Minibinder design against JmjC domain-containing protein 8

Target, isoform 2 of JmjC domain-containing protein 8: MAPASRLLALWALAAVALPGSGAEGDGGWYAFVRPVILQGLTDNSRFRALCSRDRLLASFGDRVVRLSTANTYSYHKVDLPFQEYVEQLLHPQDPTSLGNDTLYFFGDNNFTEWASLFRHYSPPPFGLLGTAPAYSFGIAGAGSGVPFHWHGPGYSEVIYGRKRWFLYPPEKTPEFHPNKTTLAWLRDTYPALPPSARPLECTIRAGEVLYFPDRWWHATLNLDTSVFISTFLG

Starting minibinder, 78 residues: MKIKAPNGKEVEVPDEDAEELIKLIKENDADPVLLIDKDGNIARVFPLDDGELAIIGYDGEEIDNIEDYKLVLVKEVR

The two are predicted to dock like this:
Amino acid sequence: MAPASRLLALWALAAVALPGSGAEGDGGWYAFVRPVILQGLTDNSRFRALCSRDRLLASFGDRVVRLSTANTYSYHKVDLPFQEYVEQLLHPQDPTSLGNDTLYFFGDNNFTEWASLFRHYSPPPFGLLGTAPAYSFGIAGAGSGVPFHWHGPGYSEVIYGRKRWFLYPPEKTPEFHPNKTTLAWLRDTYPALPPSARPLECTIRAGEVLYFPDRWWHATLNLDTSVFISTFLG
Amino acid sequence: MKIKAPNGKEVEVPDEDAEELIKLIKENDADPVLLIDKDGNIARVFPLDDGELAIIGYDGEEIDNIEDYKLVLVKEVR
């Protein structure tokens, strides 16, 4: 049992779980209207153990997977064995040669063929009543990522590696070009942004979950070779 | 004051509780912490006169077993 003083501090902070609260009441509390990092929300230690390189190769190496050029808005699809992806394509991006021909594994998952893995994933408990969560599982090399886009709300959990997120609220359209990677944007556009035009940003790592609200712009950058899974809320 | 709990339910929080929480966050420069169960319900802890602690959900139910709740740290994205 925690000391009484620690428990009282936790009570005071846990009474209202509101990220980035508008403390002086500009429209009241804005629960889940801003992106937040949630630590301790999930326990996916078993899922993580099954997601090691050697175990994934042993279980799924000969399975055909669908890759895409999701490093830009050029979504070209390629089917090939998972082992080939891991051994030949999963490497750090070269900043001098980044382009829309980079293939990586994210989405287009075959949940039937991969059921022995996905049944061990414990998603965040905040699903909509009566709807099954939609997952996208991914494995990608350092320097890769998805450029700015938006969709419905969801969660993203890192299993291995580190993933940097850049976010803008729905009313703030980011300055970016859809044919350029996040790493190119970080090199060419980000340094010149004035403070008022800078994104919110964070890095999530194993065991951390990012919540992104409905219609928020986001771009991602893998800082390491990363394994990650996103849960999309209707 | 109405807030949206992590399970999507709207919960009425007394204004004095919300004001006290905002004050404590500001005074301690601290990220919020949730007590949250597997279904997304949140809870709070009240000190009792005899030094014991009561754990109560925002629906008014007393919670007998803190083991059903996880401590979740909420970090603001800057």

The site centers on a target strand, Val36 to Gln39, which pairs with the binder's last strand through the backbones of binder Leu73 and Lys75. Just beyond that strand, binder Val77 rests against target Pro35, Val36 and Leu200 to Cys202. On the binder's sheet, Arg44 and Phe46 meet target Trp11, and Ile36 meets target Phe126.

All structures here are computed, so every effect on binding is a prediction rather than a measurement. Each variant is a mutated binder, made from and compared with the best design so far, called the parent.

1. Leu21Ala changes a helix residue with no steady target contact, and Val77Asn changes the valine lying against target Pro35, Val36 and Leu200 to Cys202. The model says the pair greatly weakens the interface, and the parent stays. No reliable pose emerges. A polar amide probably suits that mostly nonpolar patch poorly, though trimming Leu21 could also loosen the binder's fold.

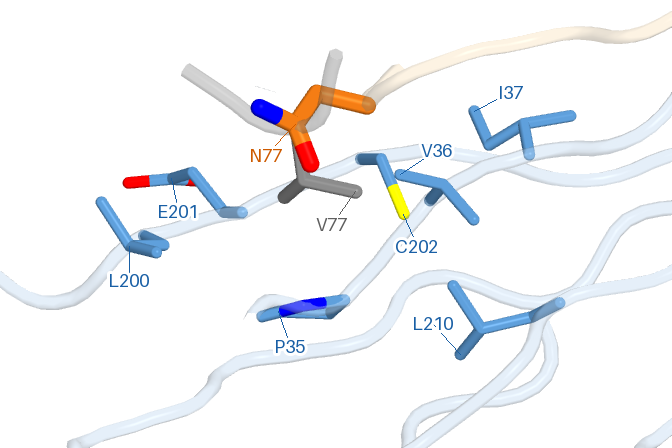
Val77Asn on the parent's pose near target Pro35, Val36 and Leu200, with the old side chain gray, the new one orange and target residues blue. Each close-up shows one of several predicted models, with close polar atoms joined by dashes; the text follows the consensus of the predictions, so the two can differ.

2. Lys26Glu and Pro47Leu alter residues without lasting contacts, while Leu34Met replaces a leucine that grazes target Ala14 and Ala17. The variant shows essentially unchanged predicted binding and is not kept. The pose shifts, bringing Met34 against target Tyr30 and Phe32 and binder Arg44 against target Tyr30, with no evident net benefit.

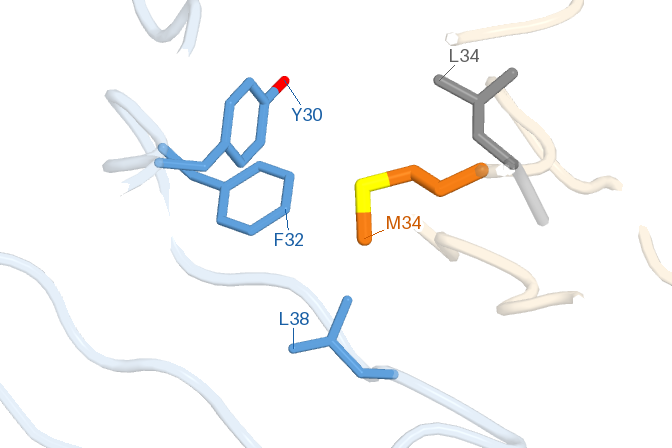
Leu34Met near target Tyr30, Phe32 and Leu38, with the parent laid onto the variant's pose.

3. Asp31Ser changes a noncontacting residue, Phe46Met removes the ring on target Trp11, and Val77Arg replaces the valine beside target Pro35. Upon these mutations, the modeled complex forms far less readily, and the parent stays. The binder has no dependable placement. A long, charged arginine plausibly misfits the valine's patch, but the lost ring may matter too.

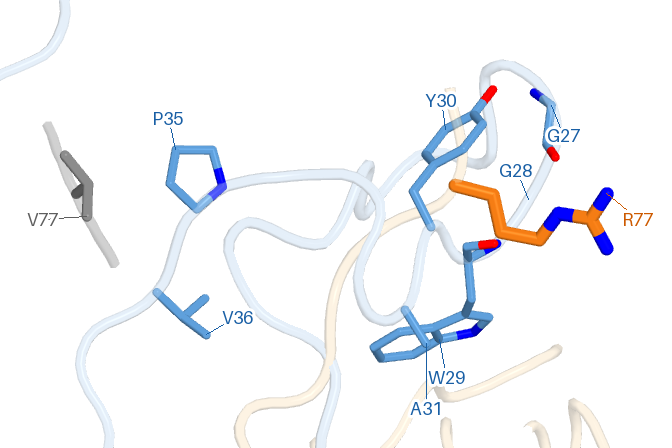
Val77Arg on the parent's pose, with target Trp29, Tyr30, Pro35 and Val36.

4. Asn7Tyr, Glu20Asp and Tyr58Arg all alter residues that make no regular contact with the target. Given these, the binder is expected to bind about the same, so they are dropped. In a shifted pose, Arg58 lies on target Trp29 and binder Asp39 forms a backbone hydrogen bond with target Gly127. Binder Glu76 loses its salt bridge to target Arg34, and the gains and loss may cancel.

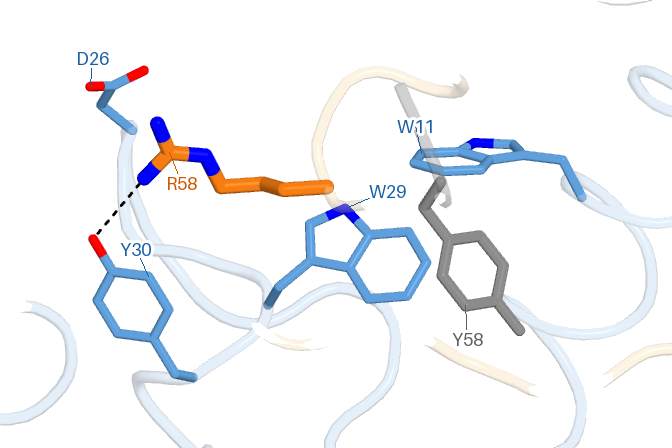
Tyr58Arg near target Trp11, Asp26 and Trp29, with the parent laid onto the variant's pose.

5. Ile42Gln changes a sheet residue with no steady contact, and Arg44Phe replaces the neighboring arginine on target Trp11. Modeled together, they appear to enhance binding greatly, and this variant becomes the parent. The pose moves: Gln42 meets target Phe126, Phe44 lies on target Leu13 and Ala14, and binder Pro32 and Phe46 reach target Leu10. An aromatic ring probably suits this greasy stretch of the target better than a charge, although neither mutation is tested alone.

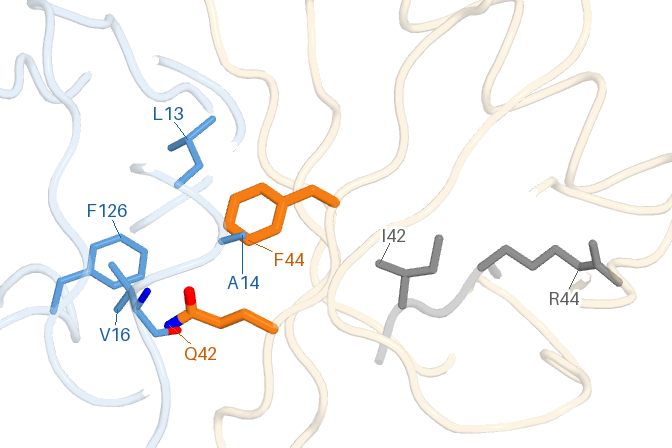
Arg44Phe and Ile42Gln near target Leu13, Ala14 and Phe126, with the parent laid onto the variant's pose.

6. Glu76Ile replaces the last-strand glutamate that forms a salt bridge with target Arg34. The model says this strengthens the interface, and the mutation is carried forward. Ile76 only brushes target Arg34, Pro35 and Val36, but the pose shifts. Binder Gln42 gains target Trp29 and Tyr30, and Phe44 gains Tyr30, while some contacts with the target's N-terminal region go. Isoleucine's preference for strands may steady the pairing edge enough to outweigh the salt bridge.

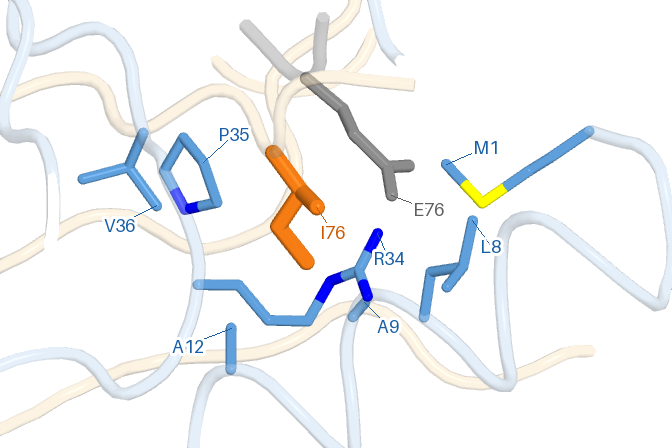
Glu76Ile with target Ala9, Arg34, Pro35 and Val36.

7. Ile76Gly removes that lightly touching side chain, and Arg78Leu changes the terminal residue, whose backbone bonds to target Glu201. The variant shows much poorer predicted binding and is discarded. Gly76 bonds to the backbone of target Ile37, and Leu78 settles on target Pro35, Leu200 and Cys202, much as Val77 does in the parent. Binder Phe44 and Val74 both lose target Phe32. Flexible glycine may let the strand slip out of register.

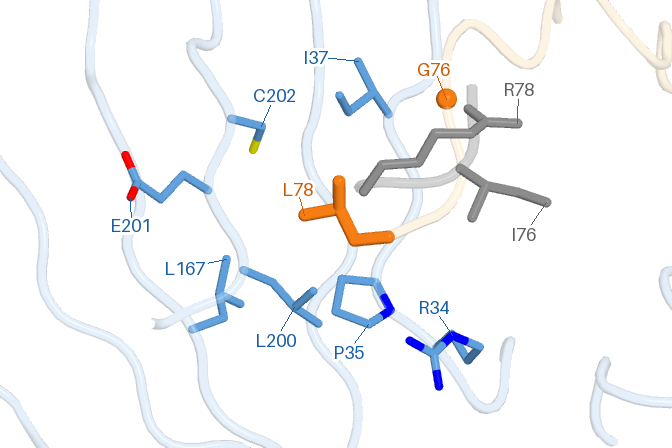
Arg78Leu and Ile76Gly with target Pro35, Ile37, Leu200 and Cys202.

8. Phe46Arg replaces the ring on target Leu13, and Gly57Tyr enlarges a loop residue that skims target Tyr30. Upon these mutations, the complex is predicted to form far less readily, so the parent is retained. Neither new side chain holds a contact, and the shifted pose costs binder Gln42 and Phe44 their packing on target Tyr30. Charge beside a leucine is a likely cause, as is bulk in a loop that may need glycine.

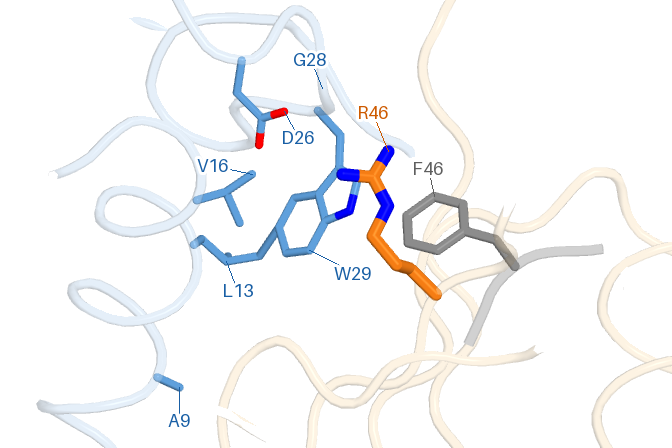
Phe46Arg with target Ala9, Leu13, Val16 and Trp29.

9. Leu34Tyr and Ile56Tyr change strand residues that have no steady contact in this parent. With both, the binder is predicted to bind worse, and neither is kept. Tyr34 reaches target Phe126, while Tyr56 finds no partner. The contacts do not explain the decline.

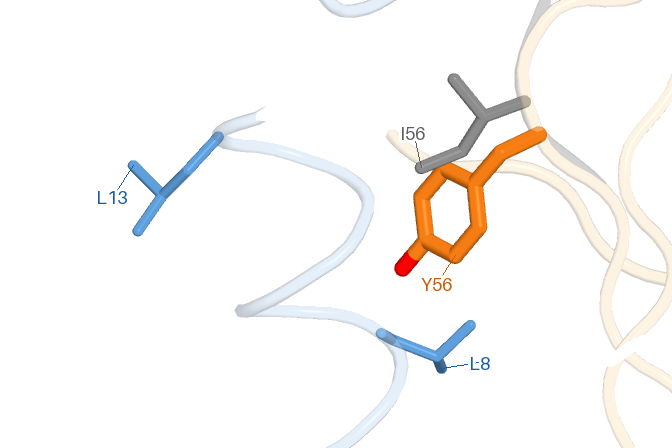
Ile56Tyr with target Leu8 and Leu13.

10. Lys75Phe changes a residue whose backbone pairs with target Ile37. In the model, it appears to impair binding severely, and the parent stays. No trustworthy pose results. Phenylalanine can make the same backbone bonds, so its rigid bulk or the lost charge is presumably responsible.

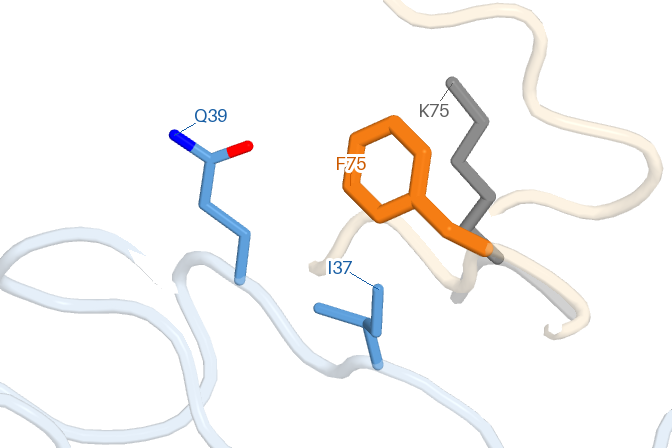
Lys75Phe with target Ile37 and Gln39.

11. Gln42Leu replaces a glutamine that lies on target Trp29 and Tyr30 and hydrogen-bonds to the latter's backbone. Phe44Tyr adds a hydroxyl to the ring on target Tyr30 and Phe32, and Val74Tyr enlarges the valine against target Phe32, Val36 and Leu38. The model says the set weakens the interface sharply, and it is dropped. The complex has no well-defined arrangement. Crowding at position 74, a buried hydroxyl or the missing hydrogen bond could each contribute.

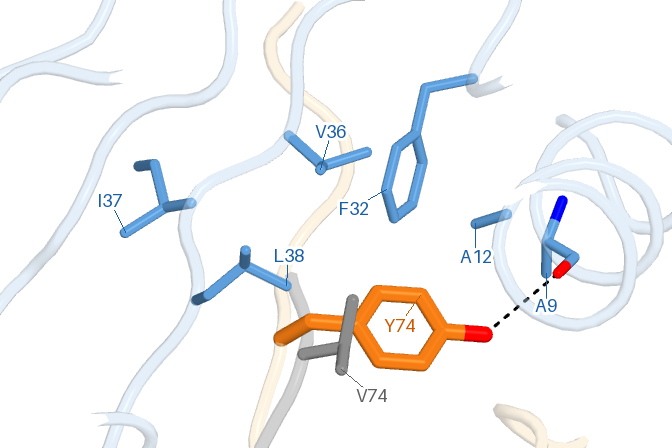
Val74Tyr with target Phe32, Val36 and Leu38.

12. Lys26Glu and Leu34Met, both at noncontacting positions, return alongside Leu73Ile, at a residue that packs and backbone-pairs with target Gln39. The variant shows better predicted binding and becomes the parent. Ile73 keeps those contacts, Met34 lightly touches target Leu38, Leu41 and Phe126, and Glu26 stays clear. Beta-branched isoleucine may stiffen the pairing strand. The other mutations were part of neutral variant 2, but on a different parent, so the credit remains uncertain.

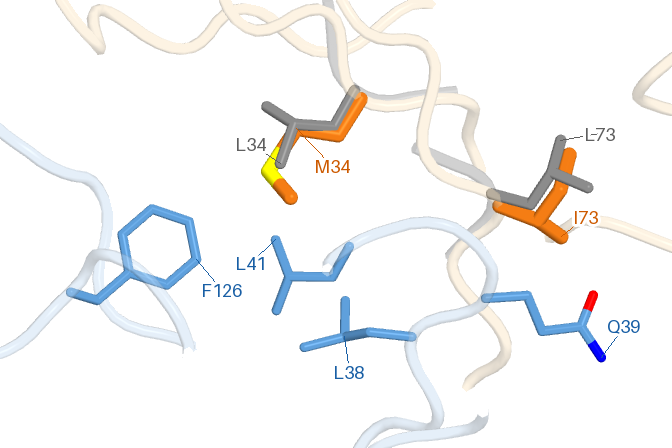
Leu73Ile and Leu34Met with target Leu38, Gln39, Leu41 and Phe126.

13. Ile25Phe alters a helix residue without target contact, Leu71Lys one that grazes target Gln39, and Val72Ile one resting on target Leu38 and Leu41. Upon these mutations, the modeled complex forms less readily, and the parent stands. Ile72 keeps the valine's partners, Lys71 and Phe25 have none, and binder Ile36 gains target Phe126. These small differences offer no clear explanation.

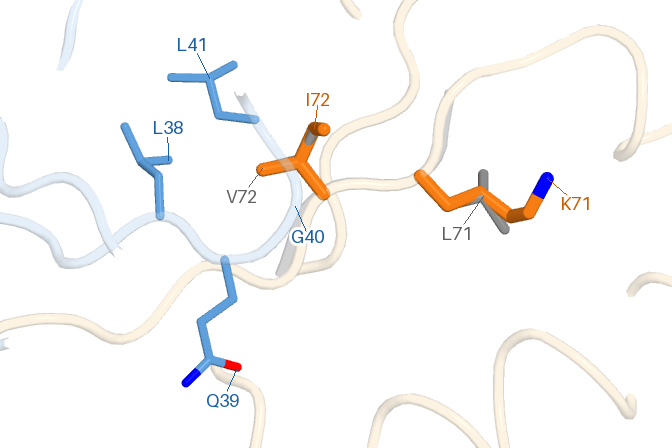
Val72Ile and Leu71Lys with target Leu38, Gln39 and Leu41.

14. Phe46Leu shrinks the side chain on target Ala9, Leu10 and Leu13, and Ile73Pro changes the strand partner of target Gln39. Given both, the binder is expected to bind far worse, so neither is adopted. The model cannot place it with confidence. Proline lacks a backbone NH and probably disrupts the strand pairing, which obscures any effect of Leu46.

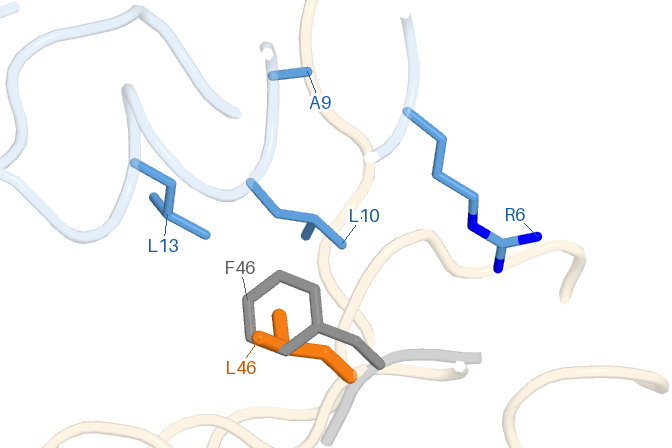
Phe46Leu with target Ala9, Leu10 and Leu13.

15. Asp49Glu lengthens an acidic side chain in slight contact with target Met1. As modeled, it appears to leave binding about the same and is not carried forward. Glu49 brushes target Arg6, while binder Phe44 and Phe46 lose some packing on the target helix. This peripheral position seems to tolerate either acid.

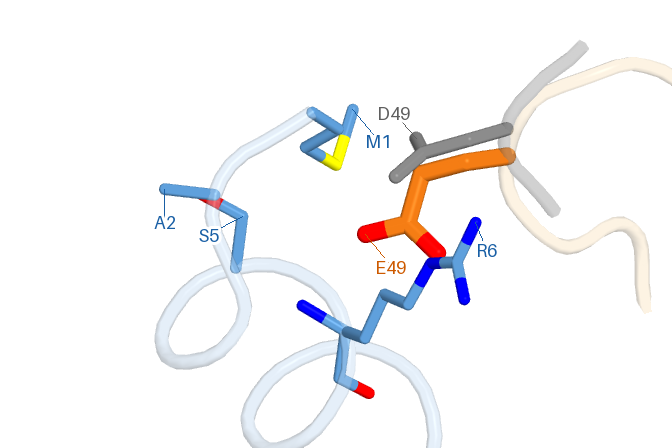
Asp49Glu with target Met1, Ser5 and Arg6.

16. Val77Gln replaces the valine that bonds to the backbone of target Pro35 and packs against it, Val36 and Leu200 to Cys202. The model says this greatly weakens the interface, and the parent stays. No convincing pose is found. This lone mutation supports the reading of variants 1 and 3, that the patch disfavors longer or more polar side chains.

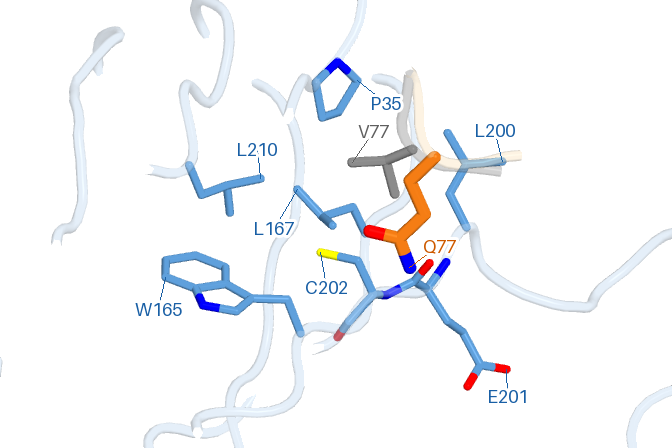
Val77Gln on the parent's pose, with target Pro35, Leu167, Leu200 and Cys202.

The best design is variant 12, which carries Lys26Glu, Leu34Met, Ile42Gln, Arg44Phe, Leu73Ile and Glu76Ile. Its interface is modeled with confidence, and it is predicted to bind far better than the start.

Final sequence: MKIKAPNGKEVEVPDEDAEELIKLIEENDADPVMLIDKDGNQAFVFPLDDGELAIIGYDGEEIDNIEDYKLVIVKIVR

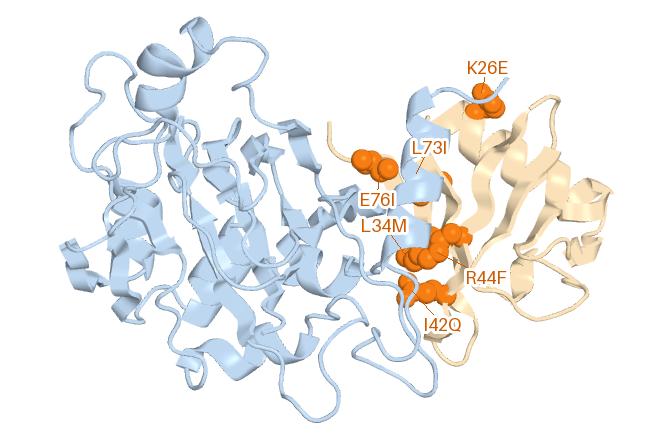
The whole final complex, with the target pale blue, the binder pale orange and side chains that differ from the start as orange spheres.

For this target, the predictions favor a binder strand that pairs with target Ile37 and Gln39 through positions 75 and 73. Compact hydrophobic side chains line it: Val72 on target Leu38 and Leu41, Val74 on target Phe32, Val36 and Leu38, and Val77 in the patch around target Pro35 and Leu200. Isoleucine is preferred to glutamate at 76, where it ends up on target Ala9, and also fits at 73.

They also favor a second contact surface, with binder Phe44, Phe46 and Ile56 against target Leu13, Phe44 extending to target Tyr30 and Phe32, and Gln42 offering a hydrogen bond to the target's Tyr30 backbone. The clearest things to avoid are a polar residue at 77 and phenylalanine at 75. Proline or glycine in the pairing strand, tyrosine at 74 and arginine at 44 or 46 also look unfavorable, though the evidence comes only from combined mutations.